Client: Which surface does this minibinder cover on the cell division protein SepF?

Target: MAMKDIMGKFKSGDEYVEIDMEEEKGDKRLLVEVERLDNYADSDRLQRKVREGSILLVKIKELKAKDMEELKRAVEKLRKTCLAINGDIAGMGEDWLIMTPPSAKVHREEQSN

Starting binder: SSELEDFAWQAEQLGLDPEERAEPILLYLPILMRRIRRESDPEEAEREIERIKRQAIKILKELGADDVAEEVKKLQ

Co-folded model of the target and the binder:
């Protein structure tokens, strides 16, 4: 389920991560990092990294199983951060989140061919 | 590329077991492929993508994730 959903989102073009086409300095790269959200306090590190320009692939499985209310609070905080910086946050399958900085957006609407 | 190896290493350092490490690799590849296509002319981009897909398949098989490795072959 999760792997097929992830593949469809990135392959179909309806839901894909679009990386900002303008890089102002040649050595600046959009980093993609894997992370965990195991408790609310982890959200502080995730906020910092997305503000610094990283795409984050965040495993939420353990926190979701342990404490759905804590997960909701953490995601709400992360969502506010992502929206404030003109980034995005979306679920990826059942056990992951993707958080994007402004230079990389998740498109969920009509694609452009 | 060393970027894909670094990504896989980060997942290991987070304590993800081998099957859990395969999933973020599959999530990461489309992002990396889009970046390569943006940064290179089409012919060079496709050669680089094929090289990175082969590298990802190798890593995934070492993780025991042959089913994910087959999905990588289908990525466009």

Consultant: Two binder helices lie across SepF's strands, covering a hydrophobic patch that includes Val32, Val34, Ile55, Leu57, Met92 and Trp96, with charged residues nearby. The structures are computed, so every effect on binding is a prediction rather than a measurement.

Client: What about Leu32Gln with Arg38Ala, in the binder's second helix? Leu32 has no steady partner, while Arg38 rests on target Met21.

Consultant: Predicted affinity increases, and this variant becomes the incumbent, the design to build on. Gln32 grazes target Val32 and Ala38 loses Met21, while binder Glu3, Leu27 and Arg34 gain contacts with target Arg29, Phe10 and Met7, respectively. The binder may settle differently, through either change.

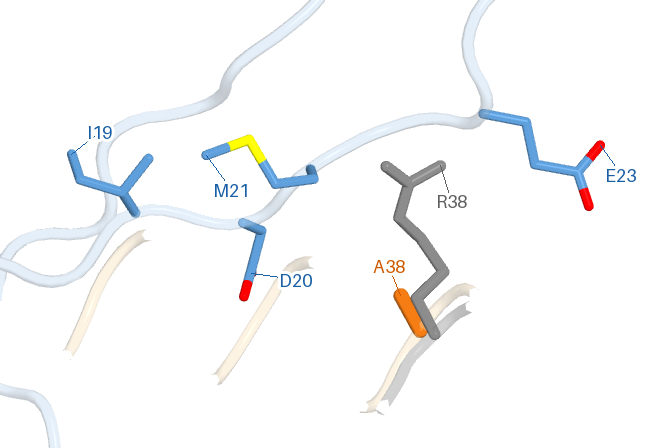
Arg38Ala near target Ile19, Asp20, Met21 and Glu23, with the old side chain gray, the new orange and the target blue. Here and below, any dashes link polar atoms that lie close in one sampled model; some don't hold up in repeat predictions, and the text doesn't count them.

Client: And Pro24Ala, where the second helix meets target Trp96?

Consultant: The modelled interface improves greatly, and the change is kept. Ala24 still touches Trp96. Binder Leu27 gains target Leu57 and Ile31 gains Val32, though Arg34 loses its hydrogen bond to Met7. Alanine restores the backbone NH that proline lacks, probably helping the helix seat itself.

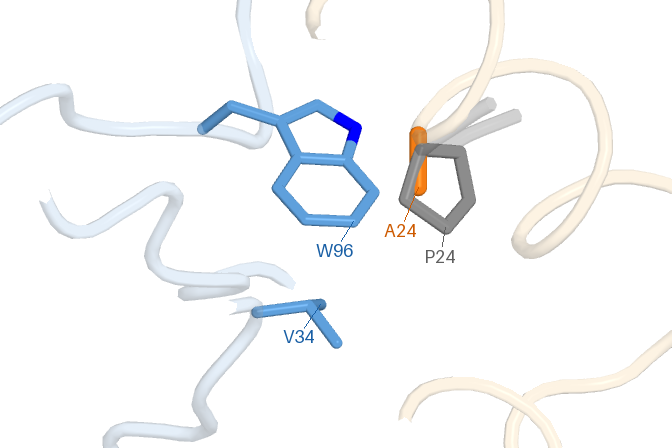
Pro24Ala beside target Val34 and Trp96.

Client: How about Phe7Met with Leu27Ala? Phe7, in the first helix, covers target Val32, Glu33, Val34 and Leu57; Leu27 touches Leu57, Met92 and Trp96.

Consultant: This variant scores far below the incumbent. Met7 retains only Val34, and Ala27 loses Trp96. Reduced hydrophobic packing probably outweighs a new salt bridge from binder Glu23 to target Lys59, though each change's share is unknown.

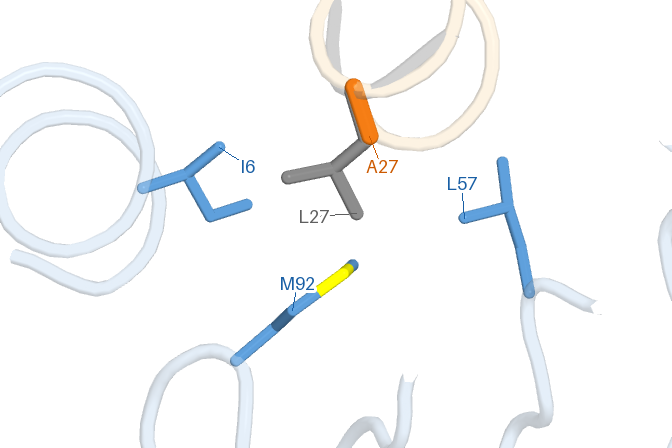
Leu27Ala near target Ile6, Leu57 and Met92, with the old binder laid onto the new pose.

Client: What does Gln10Asp do? This first-helix glutamine only brushes target Val32, Glu33 and Val34.

Consultant: Predicted affinity is about the same, so Gln10 stays. Asp10 merely grazes Val34, suggesting that neither side chain contributes much.

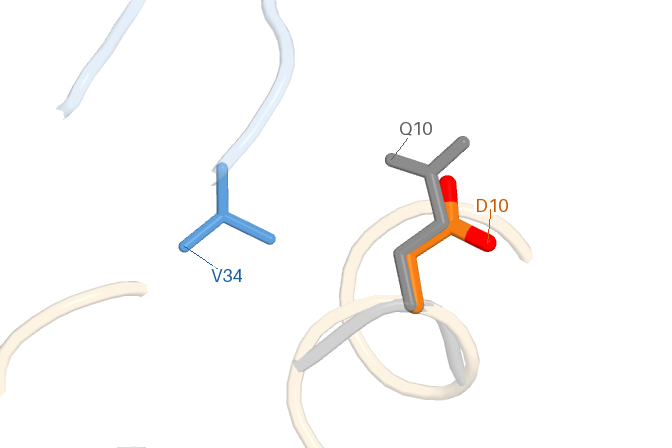
Gln10Asp beside target Val34, with the old binder laid onto the new pose.

Client: And Glu23Val with Ile31Pro, in the second helix? Glu23 lies against target Trp96 and hydrogen-bonds to it; Ile31 touches Val32 and Ile55.

Consultant: The variant is far less likely to bind, by the model, and has no reliable placement from which to read contacts. Proline may disrupt the helix, and valine's side chain cannot make that hydrogen bond; either could be responsible.

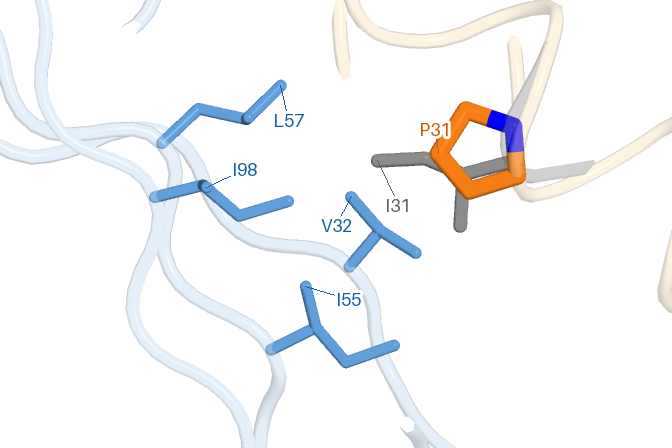
Ile31Pro laid onto the earlier pose, near target Val32, Ile55, Leu57 and Ile98.

Client: What about Glu20Asp with Arg35Leu, in the same helix? Glu20 forms a salt bridge with target Lys59, and Arg35 hydrogen-bonds to the backbone of target Leu30.

Consultant: The pair is computed to be favorable and joins the incumbent. Asp20 bridges both Lys59 and Lys61, despite target Glu62 nearby, while Leu35 nestles against Leu30 and Ile55. Binder Ile31 also trades target Val32 for Leu57. Charge pairing, hydrophobic burial or both could explain the gain.

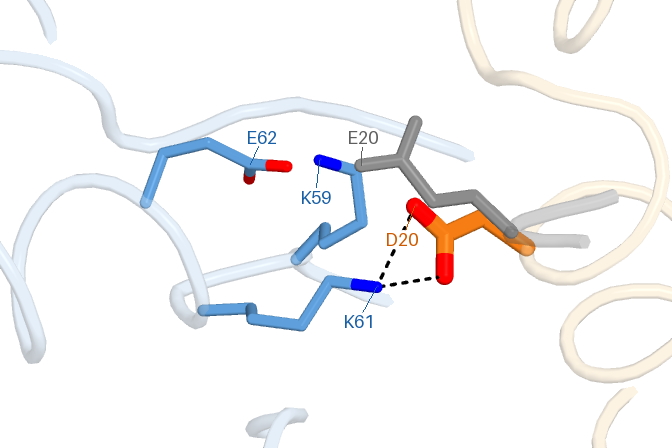
Glu20Asp among target Lys59, Lys61 and Glu62.

Client: How does Gln10Val with Leu27Glu fare? Gln10 now hydrogen-bonds to target Glu33, and Leu27 sits against Leu57, Met92 and Trp96.

Consultant: Predicted affinity decreases sharply, and the binder's position becomes uncertain. Burying a carboxylate among hydrophobic residues is a plausible cause, but the valine's effect cannot be separated out.

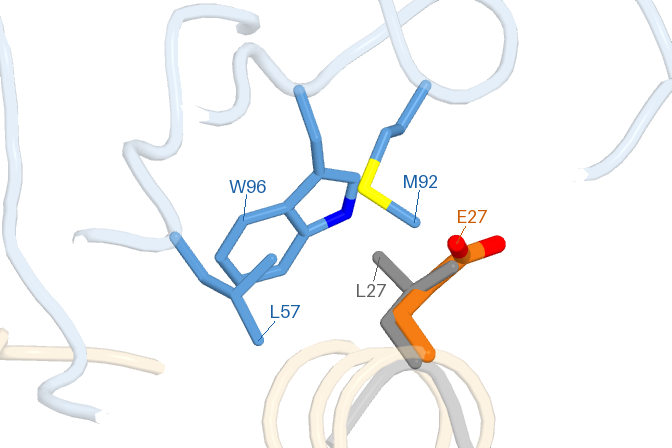
Leu27Glu laid onto the earlier pose, near target Leu57, Met92 and Trp96.

Client: And Glu3Pro, where the first helix makes a salt bridge with target Arg29?

Consultant: It scores level with the incumbent and is not adopted. Pro3 has no lasting contact, so the bridge seems dispensable. Proline is also often tolerated near a helix's start.

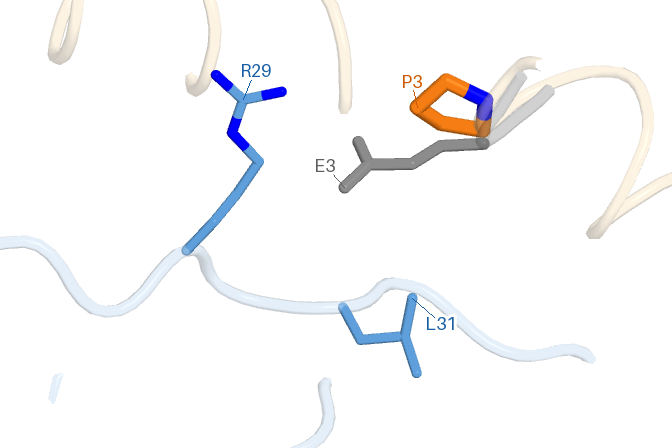
Glu3Pro near target Arg29 and Leu31.

Client: What about Phe7Tyr with Leu35Gln? Phe7 covers target Val32 through Val34 and Leu57; Leu35 touches Leu30 and Ile55.

Consultant: The pair is computed to be neutral, so the incumbent stands. Tyr7 keeps the same partners, while Gln35 meets target Met21, Arg29 and Leu30, hydrogen-bonding to Leu30's backbone. The ring is preserved, and polar contact may offset the loss of Ile55.

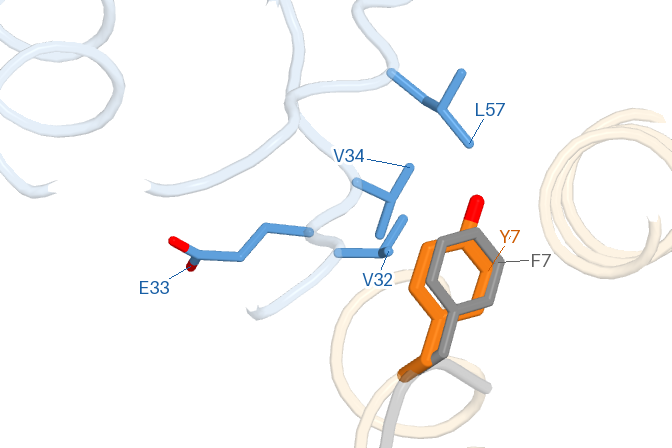
Phe7Tyr against target Val32, Glu33, Val34 and Leu57.

Client: How about Glu3His, replacing the glutamate paired with target Arg29?

Consultant: Predicted affinity hardly moves, and Glu3 stays. His3 leans on target Val32 instead, again suggesting that the salt bridge matters little.

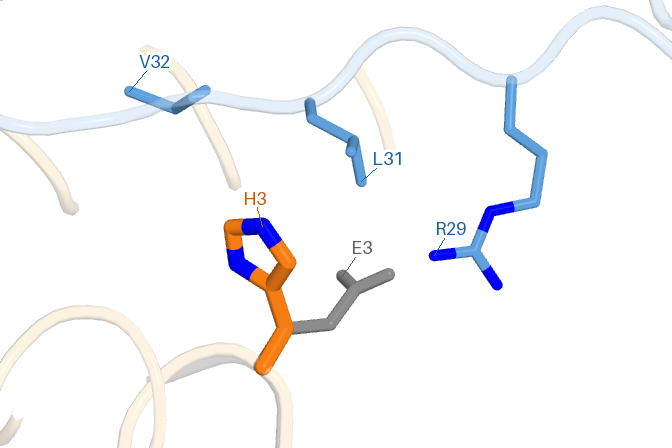
Glu3His near target Arg29, Leu31 and Val32.

Client: What does Leu16Tyr do? This leucine, in the loop between the helices, touches target Arg36 and Lys59.

Consultant: The modelled interface deteriorates, so Leu16 stays. Tyr16 keeps both partners and adds target Val34, Trp96 and a hydrogen bond to Glu35's backbone. These added contacts do not explain the decline.

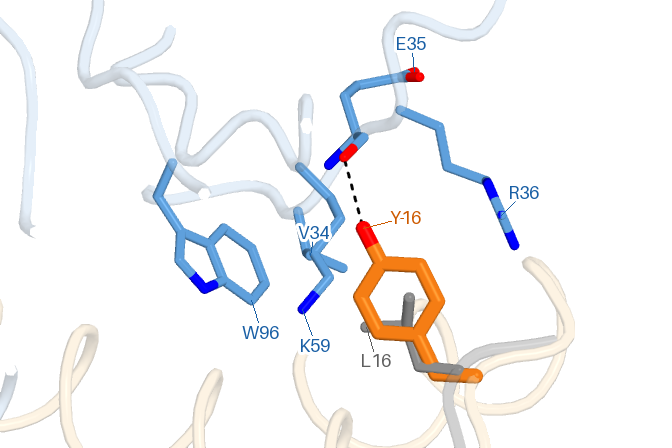
Leu16Tyr among target Val34, Glu35, Arg36, Lys59 and Trp96.

Client: And Ile31Val? Ile31 now contacts target Ile19, Ile55, Leu57 and Ile98.

Consultant: It is about as likely to bind, by the model, and is not kept. Val31 touches target Val32 and Ile55, while binder Leu27 loses Leu57. A smaller branched hydrophobic residue apparently suffices.

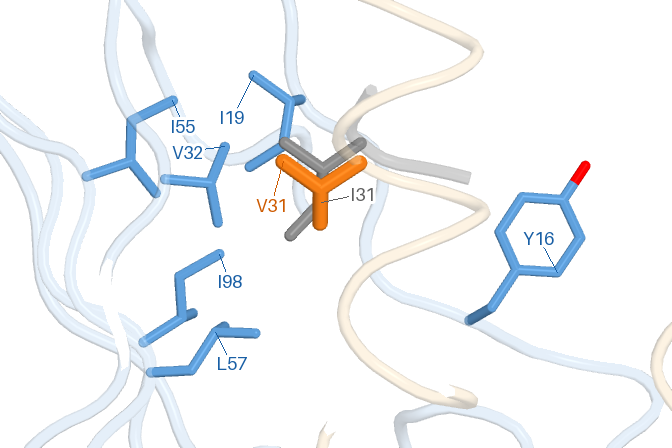
Ile31Val near target Ile19, Val32, Ile55, Leu57 and Ile98.

Client: How about Leu14Val with Glu39Asp? First-helix Leu14 lies along target Val34, Glu35 and Arg36, with a backbone hydrogen bond to Arg36; second-helix Glu39 pairs with target Arg29.

Consultant: The variant scores about even with the incumbent, which stands. Val14 retains only packing against Arg36, and Asp39 scarcely reaches Arg29. The lost contacts may be minor, or offset by binder Gln10 settling against target Glu33.

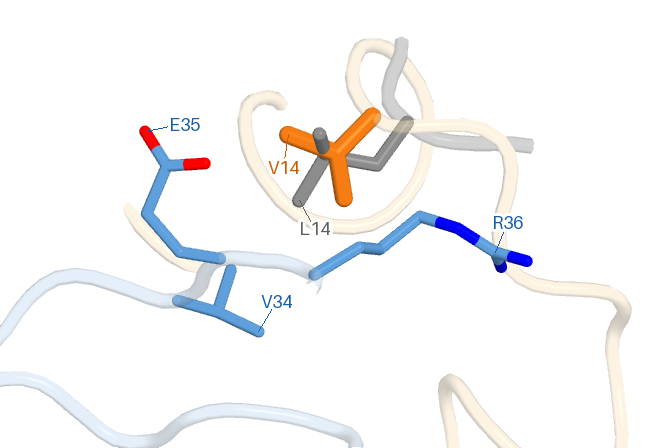
Leu14Val beside target Val34, Glu35 and Arg36.

Client: What about Ala24Met, where alanine rests on target Trp96?

Consultant: It is computed to be strongly unfavorable, so Ala24 stays. Met24 reaches target Val34 as well as Trp96, but its bulk probably keeps the helix from seating well.

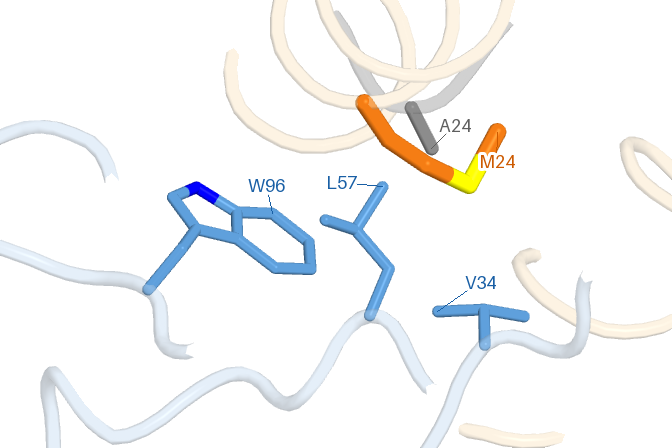
Ala24Met near target Val34, Leu57 and Trp96.

Client: And Gln10Arg, at the hydrogen bond to target Glu33?

Consultant: Predicted affinity is essentially unchanged, and Gln10 remains. Arg10 lies on target Val34 rather than pairing with Glu33, while binder Leu27 and Ile31 pick up target Phe10. As with aspartate, the position seems permissive.

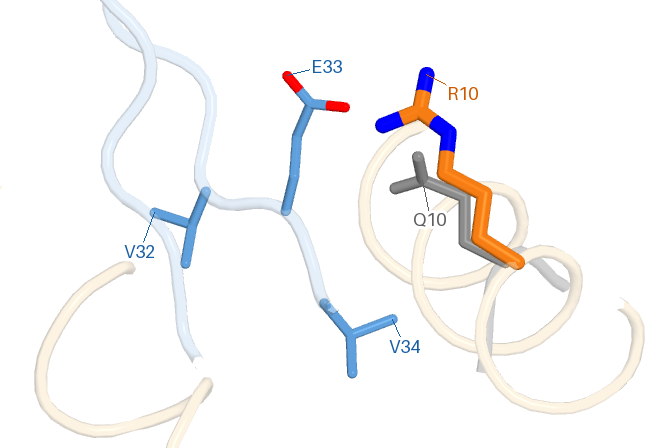
Gln10Arg beside target Val32, Glu33 and Val34.

Client: What does Tyr28Phe do, where the second helix touches target Val32?

Consultant: The modelled interface holds steady, and Tyr28 stays. Phe28 keeps Val32, suggesting that the hydroxyl is unnecessary. Binder Ile31 regains target Val32, while Leu35 loses Ile55.

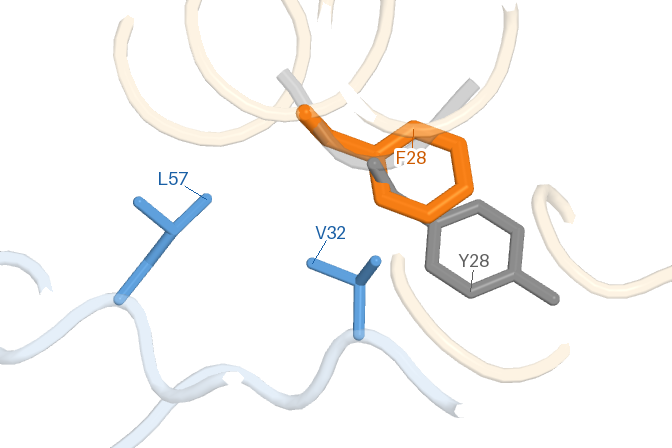
Tyr28Phe near target Val32 and Leu57.

Client: Which design is best overall?

Consultant: The incumbent carrying Glu20Asp, Pro24Ala, Leu32Gln, Arg35Leu and Arg38Ala. It scores far above the start, with a confidently predicted interface.

Final binder: SSELEDFAWQAEQLGLDPEDRAEAILLYLPIQMRLIRAESDPEEAEREIERIKRQAIKILKELGADDVAEEVKKLQ

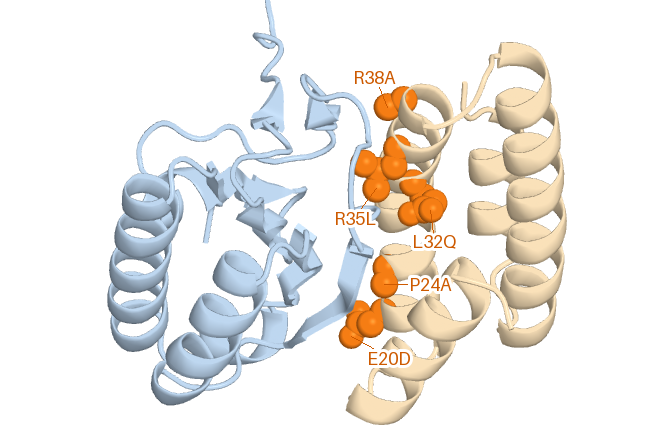
The final complex, with the target pale blue, the binder pale orange and side chains differing from the start as orange spheres.

Client: So what does SepF want from a binder?

Consultant: The predictions favor hydrophobic cover for its strands: an aromatic ring at binder position 7 over target Val32 and Val34, leucine at 27 against Leu57, Met92 and Trp96, and isoleucine or valine at 31 near Ile55. They also favor aspartate at 20, by target Lys59 and Lys61, together with leucine at 35. The evidence for 7, 20, 27 and 35 comes only from paired changes. The clearest single preference is small, helix-friendly alanine at 24, against target Trp96, while binder positions 3 and 10 tolerate variety.

The predictions disfavor proline or methionine at 24 and tyrosine at 16, even where contacts increase. Less certainly, they argue against losing the ring at 7, shrinking or charging 27, putting proline at 31, or giving up binder Glu23's hydrogen bond to target Trp96.